Target, a cupin domain-containing protein from the Asgard group: MTDMKIINFNNVEPIEMVPGIFRHTLIFTNNVMMVYFDLKKDAELPMHSHPHTQMGYIVKGKLEFHIYDKKYILKSGDSYLAPSNIEHGARVIEDCIVIDVFNPARDDYK
Starting binder, a nanobody: QVQLVETGGGLVQAGGSLRLSCAASGNLPNIVSMGWFRQAPGKQRELVAAIYSNGKEYYADSVKGRFTISRDNTKGSVYLQMNSLKPEDTAVYYCAATASIRSWNFRYYWGRGTQVTVSS

Cupins are named for their small barrel-shaped fold. Residues are numbered sequentially along each chain as shown, so the nanobody numbers may differ from standard antibody schemes. All structures and binding outcomes here were computed, not measured, and only experiments could confirm them.

The site on the target had three kinds of surface. One was greasy, built from M17, V18, P19, L45 and P46. One was acidic, with D42 and E44, though K40 and R91 lay close by. The third was the tail end, with R106, D108 and Y109. In the starting model, the binder's Y52, in CDR2, packed on the target's P19, A43 and E44, and its side chain hydrogen-bonded to the backbone of P19. K56 sat against E44. From CDR3, F106 covered M17 and V18, Y108 packed on E16 and V18 and hydrogen-bonded to the backbone of E16, and W104 reached M17, L45, P46 and H48. This was the first parent.

The first step was a single change in CDR3, R102->H. The variant was far less likely to bind, by the model, and the parent stayed. R102 had made no steady contact with the target, and H102 came with no reliable placement. The contacts do not explain so large a drop.

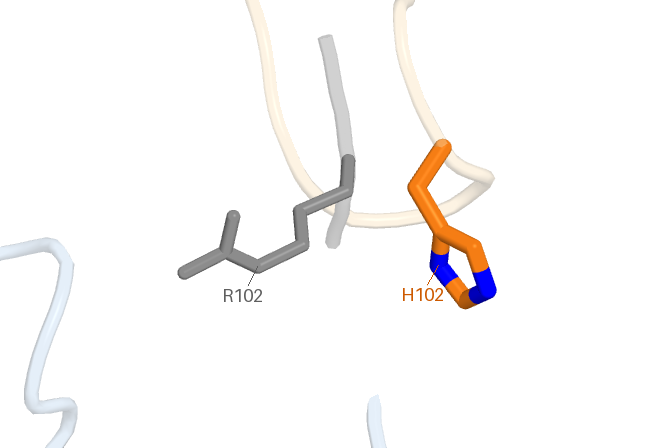
The change R102->H, with the old side chain in gray and the new one in orange; target residues are blue in these close-ups, but none is near enough to be drawn here. In every panel, a dashed line is a polar contact in that particular model; the text goes by what most predictions agree on, which may be fewer bonds.

The next step joined K56->Y in CDR2 to F106->Y in CDR3. Together they were strongly disfavored by the calculation, so the parent was kept. K56 had packed on the target's E44, and F106 on M17 and V18; the variant gave no dependable pose. Tyrosine at 56 gave up a positive charge beside an acid, which may have hurt, but the pair could not say which change mattered.

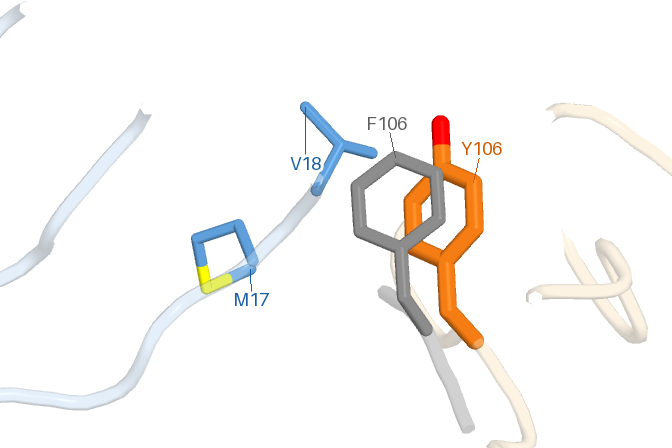
The change F106->Y, laid onto the parent's pose, near the target's M17 and V18.

Then came S103->G plus Y108->T, both in CDR3. Predicted affinity decreased sharply, and the parent stood. S103 had used its backbone to hydrogen-bond to the target's R106, while Y108 had packed on E16 and V18 and bonded to the backbone of E16. Threonine is much smaller than tyrosine and has no ring, a likely handicap on that surface, though the model offered no trustworthy contacts to check.

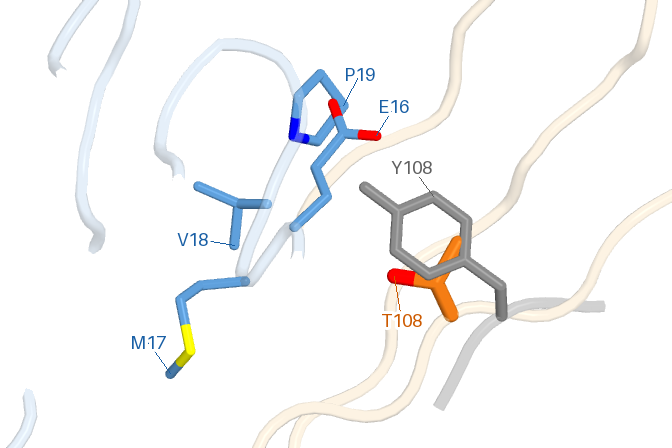
The change Y108->T beside the target's E16, M17, V18 and P19.

Two CDR2 changes followed, Y52->H and E57->P. The pair was expected to hurt binding badly, and the parent was unchanged. Y52 had touched P19, A43 and E44, whereas E57 had only grazed D42. Histidine offers a smaller ring than tyrosine, which may have covered this patch less well. The new pose was too uncertain to tell.

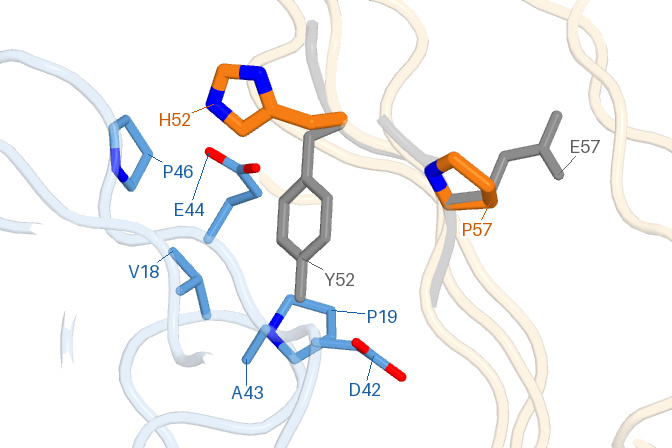
The changes Y52->H and E57->P, laid onto the parent's pose, near the target's P19, D42, A43 and E44.

The following step paired S33->P, in CDR1, with Y52->F. The modelled interface deteriorated greatly, and the parent remained. S33 had packed on the target's P19. Phenylalanine kept the ring of Y52 but lost the hydroxyl, and with it the means to hydrogen-bond to the backbone of P19. That loss may have contributed, but so may the proline at 33.

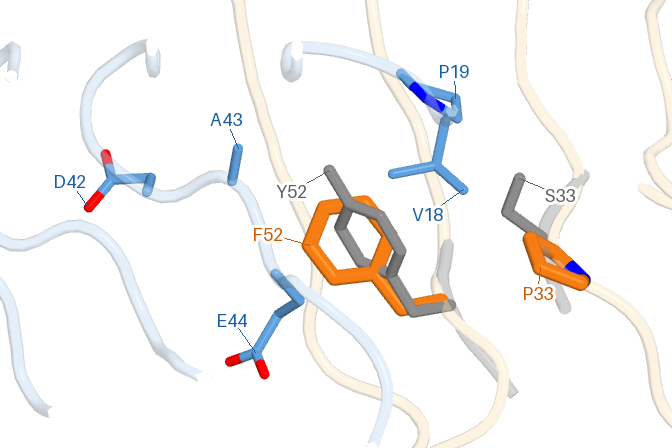
The changes S33->P and Y52->F, laid onto the parent's pose, near the target's V18, P19, A43 and E44.

Y52->H returned, now with T98->Y in CDR3. Again the variant was far less likely to bind, by the model, and was set aside. T98 had packed on the target's V18, and a tyrosine there was much bulkier, perhaps too much so. Histidine at 52 had now fared badly with two different partners, which made it the more suspect change without proving the case.

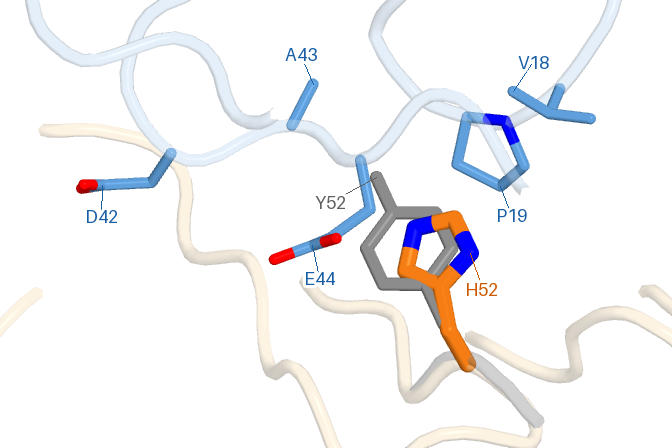
The change Y52->H, laid onto the parent's pose, near the target's P19, D42, A43 and E44.

Next, K56->R was combined with F106->Y. This pair was expected to help, and it became the new parent. R56 formed a salt bridge with the target's E44, despite sitting close to the like-charged R91. Y106 still packed on M17 and V18. F106->Y had also been present in the failed pair with K56->Y, so the comparison pointed to residue 56: arginine was favored there over tyrosine, plausibly because of its charge.

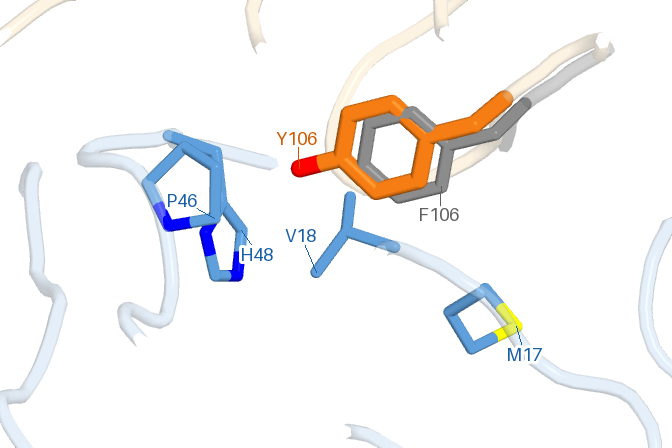
The change F106->Y near the target's M17, V18, P46 and H48.

W104->G, in CDR3, was then made alone. Predicted affinity increased, and the glycine was carried forward. W104 had packed on the target's I21, L45, P46, H48 and Y109, and its side chain had bonded to Y109. All of that went, while the backbone hydrogen bond to Y109 remained and the binder's Y106 now reached P46. One possible reason is that removing the large ring gave Y106 more room.

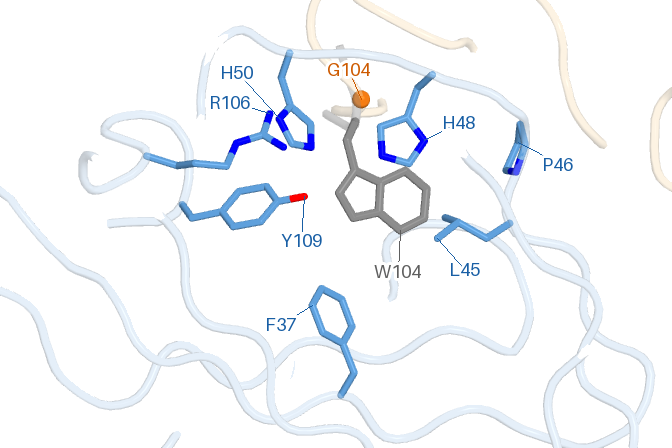
The change W104->G near the target's L45, P46, H48, R106 and Y109.

The next step put V32->F in CDR1 together with E57->K in CDR2. It was strongly disfavored by the calculation, so the parent held. F32 actually gained contacts, adding the target's V18 and E44 to P46, while K57 still only brushed D42. Elsewhere, T98 lost V18, and Y108 lost its bond to the backbone of E16. The bulkier ring may have disturbed these neighbors.

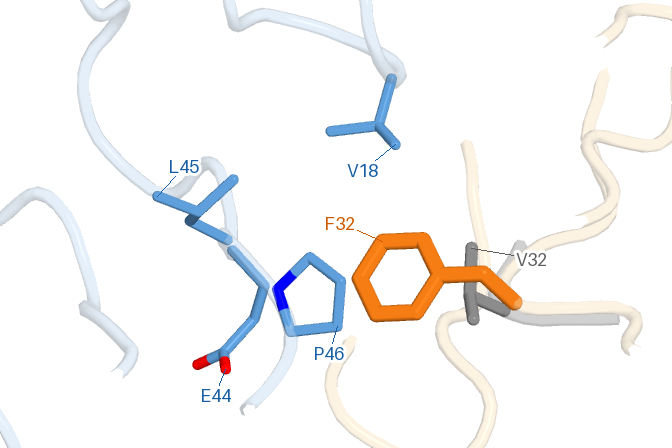
The change V32->F near the target's V18, E44, L45 and P46.

Y52->W and Y106->F came next. The modelled interface became much worse, and the parent was kept. Y52 had held P19, A43 and E44, and Y106 had packed on M17, V18 and P46. Tryptophan is larger than tyrosine and lacks its hydroxyl, so it may have suited the spot poorly, but no confident arrangement emerged and the two changes could not be separated.

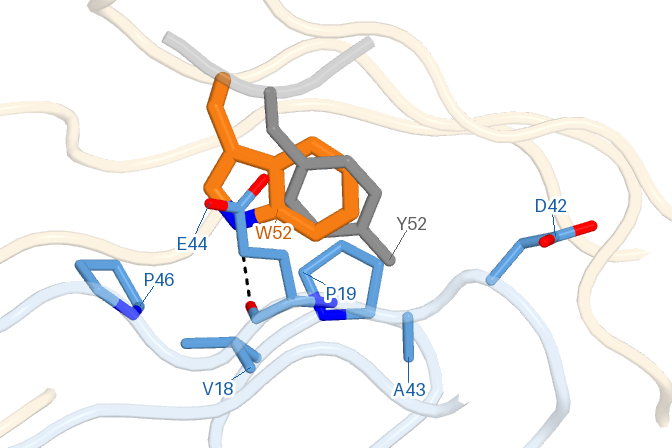
The change Y52->W near the target's P19, D42, A43, E44 and P46.

Another pair, Y52->N with Y108->F, followed. Predicted affinity fell steeply, and the parent stayed. Asparagine is polar but has no ring to lay on P19. Phenylalanine kept the ring at 108 but not the hydroxyl that had served the bond to the backbone of E16. Either loss could have mattered, and the unreliable pose left the question open.

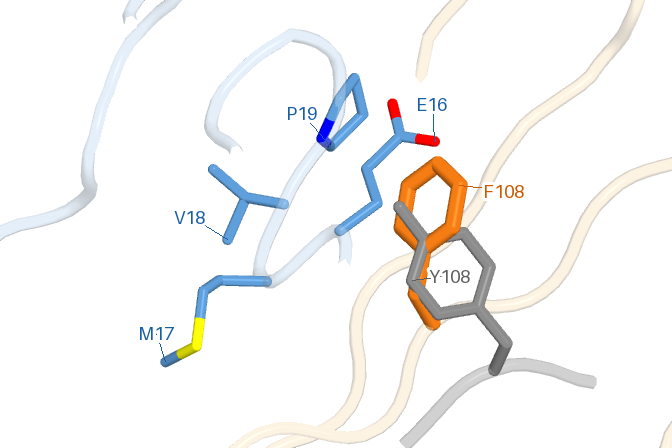
The change Y108->F near the target's E16, M17, V18 and P19.

Y52->D was then joined to Y106->A. This variant too was far less likely to bind, by the model, and the parent went on unchanged. Aspartate put a negative charge near the target's own acids, D42 and E44, where repulsion would be expected. Alanine also removed most of the side chain that had covered M17, V18 and P46, so the blame could be shared.

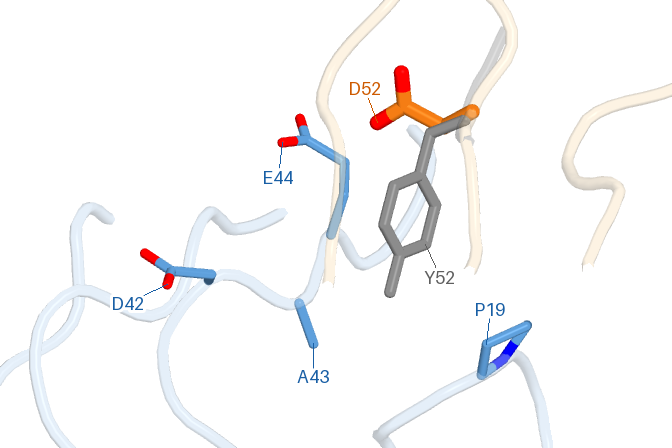
The change Y52->D, laid onto the parent's pose, near the target's P19, D42, A43 and E44.

The next step made N54->T in CDR2 and T98->V in CDR3. The pair was favored by the calculation and became the parent. T54 kept both the hydrogen bond to the target's E44 and the packing on it. V98 moved its packing from V18 to P19, where a greasier side chain plausibly fits, although Y52 lost its own packing on P19. The two changes were not tested apart.

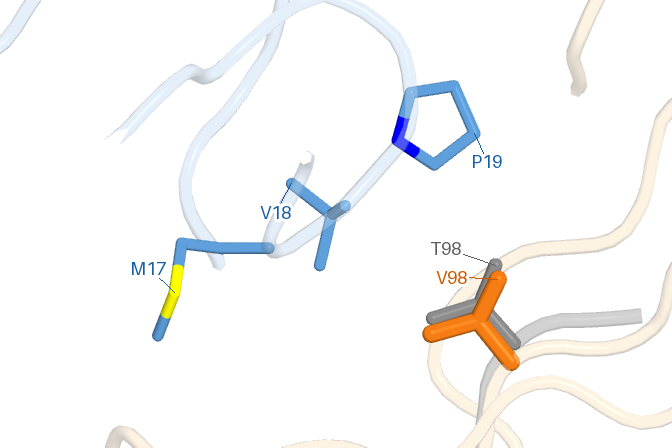
The change T98->V near the target's M17, V18 and P19.

Y58->I, in CDR2, was paired with S103->G, in CDR3. The modelled interface improved, and both changes were carried forward. I58 kept D42 and A43 but let go of K40 and K41. G103 kept its backbone bond to R106 but lost the serine side chain's contacts with S49. The binder's K64 also lost its salt bridge with D42, while Y52 gained a bond to the backbone of E44. On balance, the contacts do not clearly account for the gain.

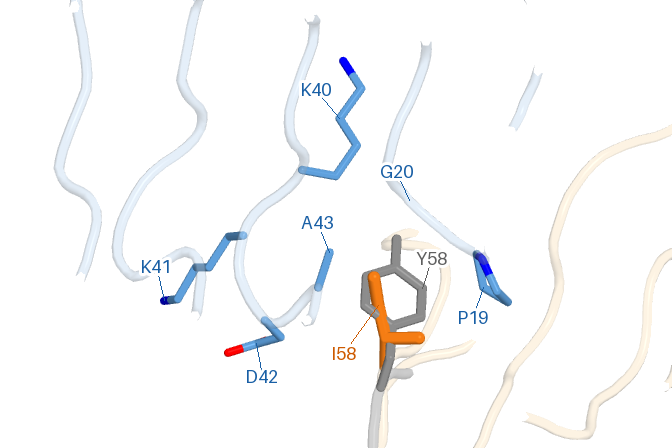
The change Y58->I near the target's K40, K41, D42 and A43.

Then Y106->K was combined with Y108->W. The pair was expected to hurt severely, and the parent was retained. K106 still touched M17 and V18 but lost L45 and P46. W108 kept its bond to the backbone of E16 and even packed more widely, on M17 and P19 as well. A charged lysine on a greasy patch is a reasonable suspect, though not an isolated one.

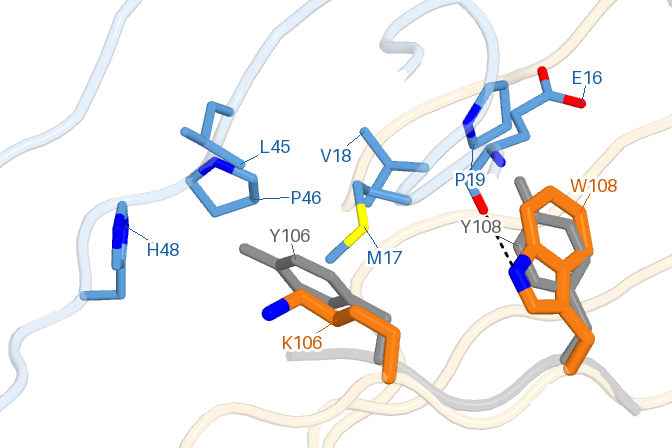
The changes Y106->K and Y108->W near the target's E16, M17, V18, P19, L45 and P46.

G104->H and Y106->A followed. Binding was again predicted to be much weaker, and the parent stood. H104 lost the backbone bond to Y109 and only skimmed R106 and D108. A106 hardly reached M17 and V18 and no longer touched L45 or P46, probably because it is so small. N105 gained a bond to the backbone of D108, but G103 lost its bond to R106.

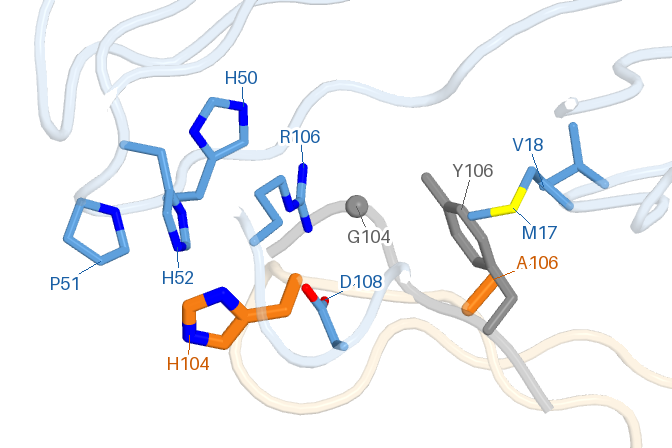
The changes G104->H and Y106->A near the target's M17, V18, R106 and D108.

The next step brought T54->S and R102->E. The calculation saw practically no difference, and the parent was kept. S54 held on to the hydrogen bond with E44 but lost the packing, perhaps through its missing methyl group. R102 had only grazed R106 and D108, and E102 made no steady contact. The backbone bond of G104 shifted from Y109 to R106.

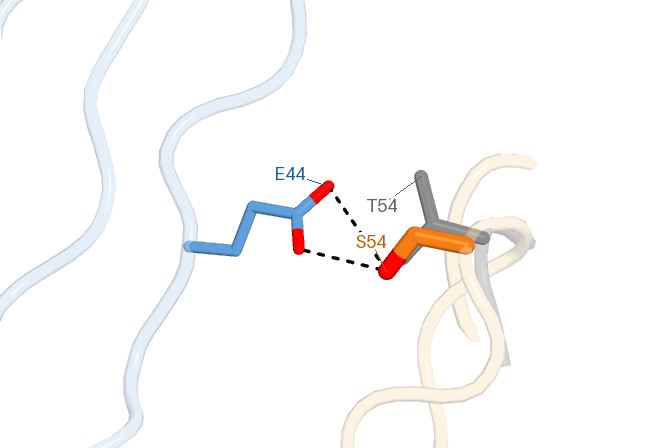
The change T54->S beside the target's E44.

R102->Y was made alone. By the model, the variant was about as likely to bind as the parent, which again remained in place. Y102 skirted the target's H50 and P51 instead of R106 and D108, and V98 lost its packing on P19. With such light contacts at 102, a small effect is unsurprising.

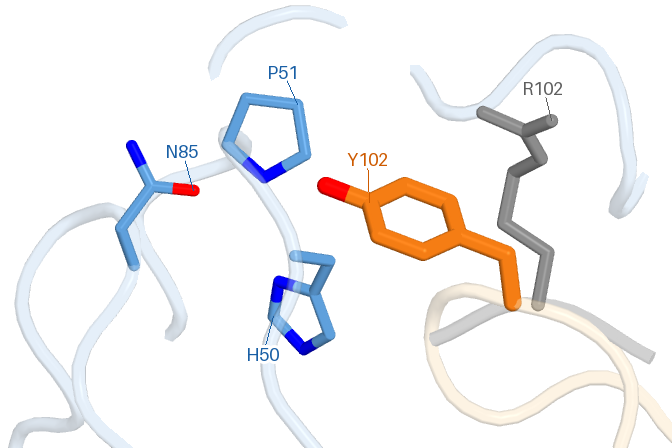
The change R102->Y near the target's H50, P51 and N85.

The best design was therefore the parent that came out of the step with Y58->I and S103->G. It was predicted to bind far better than the start, through a confidently modelled interface, and it carried K56->R, F106->Y, W104->G, N54->T, T98->V, Y58->I and S103->G.

Best design: QVQLVETGGGLVQAGGSLRLSCAASGNLPNIVSMGWFRQAPGKQRELVAAIYSTGREIYADSVKGRFTISRDNTKGSVYLQMNSLKPEDTAVYYCAAVASIRGGNYRYYWGRGTQVTVSS

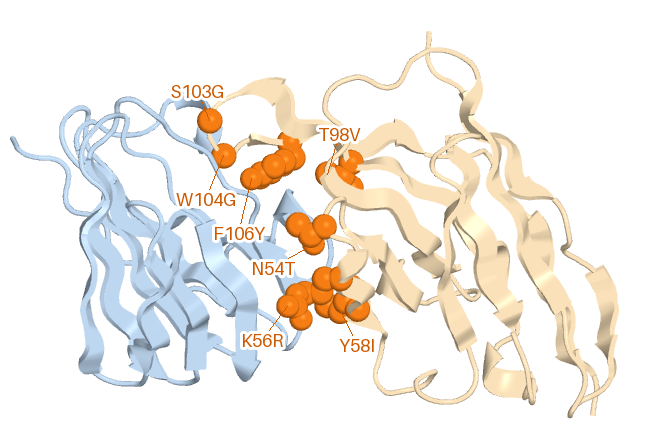
The whole final complex, with the target in pale blue, the binder in pale orange and the changed side chains as orange spheres.

So what does this target want from a binder, as far as the predictions go? Beside P19, A43 and E44, they favor tyrosine at 52, which offers both a ring and a hydroxyl. Histidine, phenylalanine, tryptophan, asparagine and aspartate all appeared in much worse variants, though always with a partner change. Facing E44, they favor a positive charge at 56, where arginine beat tyrosine with the same partner, and a small hydroxyl side chain at 54, where threonine and serine came out about even.

Over M17, V18, L45 and P46, tyrosine at 106 looks best kept: phenylalanine, alanine and lysine came only in losing pairs. Tyrosine at 108, by E16 and V18, has similar support, since threonine, phenylalanine and tryptophan fared no better. Valine at 98 and isoleucine at 58 are reasonable choices, each supported only as part of a pair.

Near R106 and Y109, the backbone can do the work. Glycine at 104 was favored on its own over tryptophan, while glycine at 103 appeared in one winning pair and one losing pair. Residue 102 depends on context: histidine hurt the starting design, yet later changes there made little difference.

The things to avoid are an acid at 52 near D42 and E44, a lysine or a tiny side chain at 106, and added bulk at 32 or 98, all with the caution that paired changes demand. More contacts did not always mean a better prediction.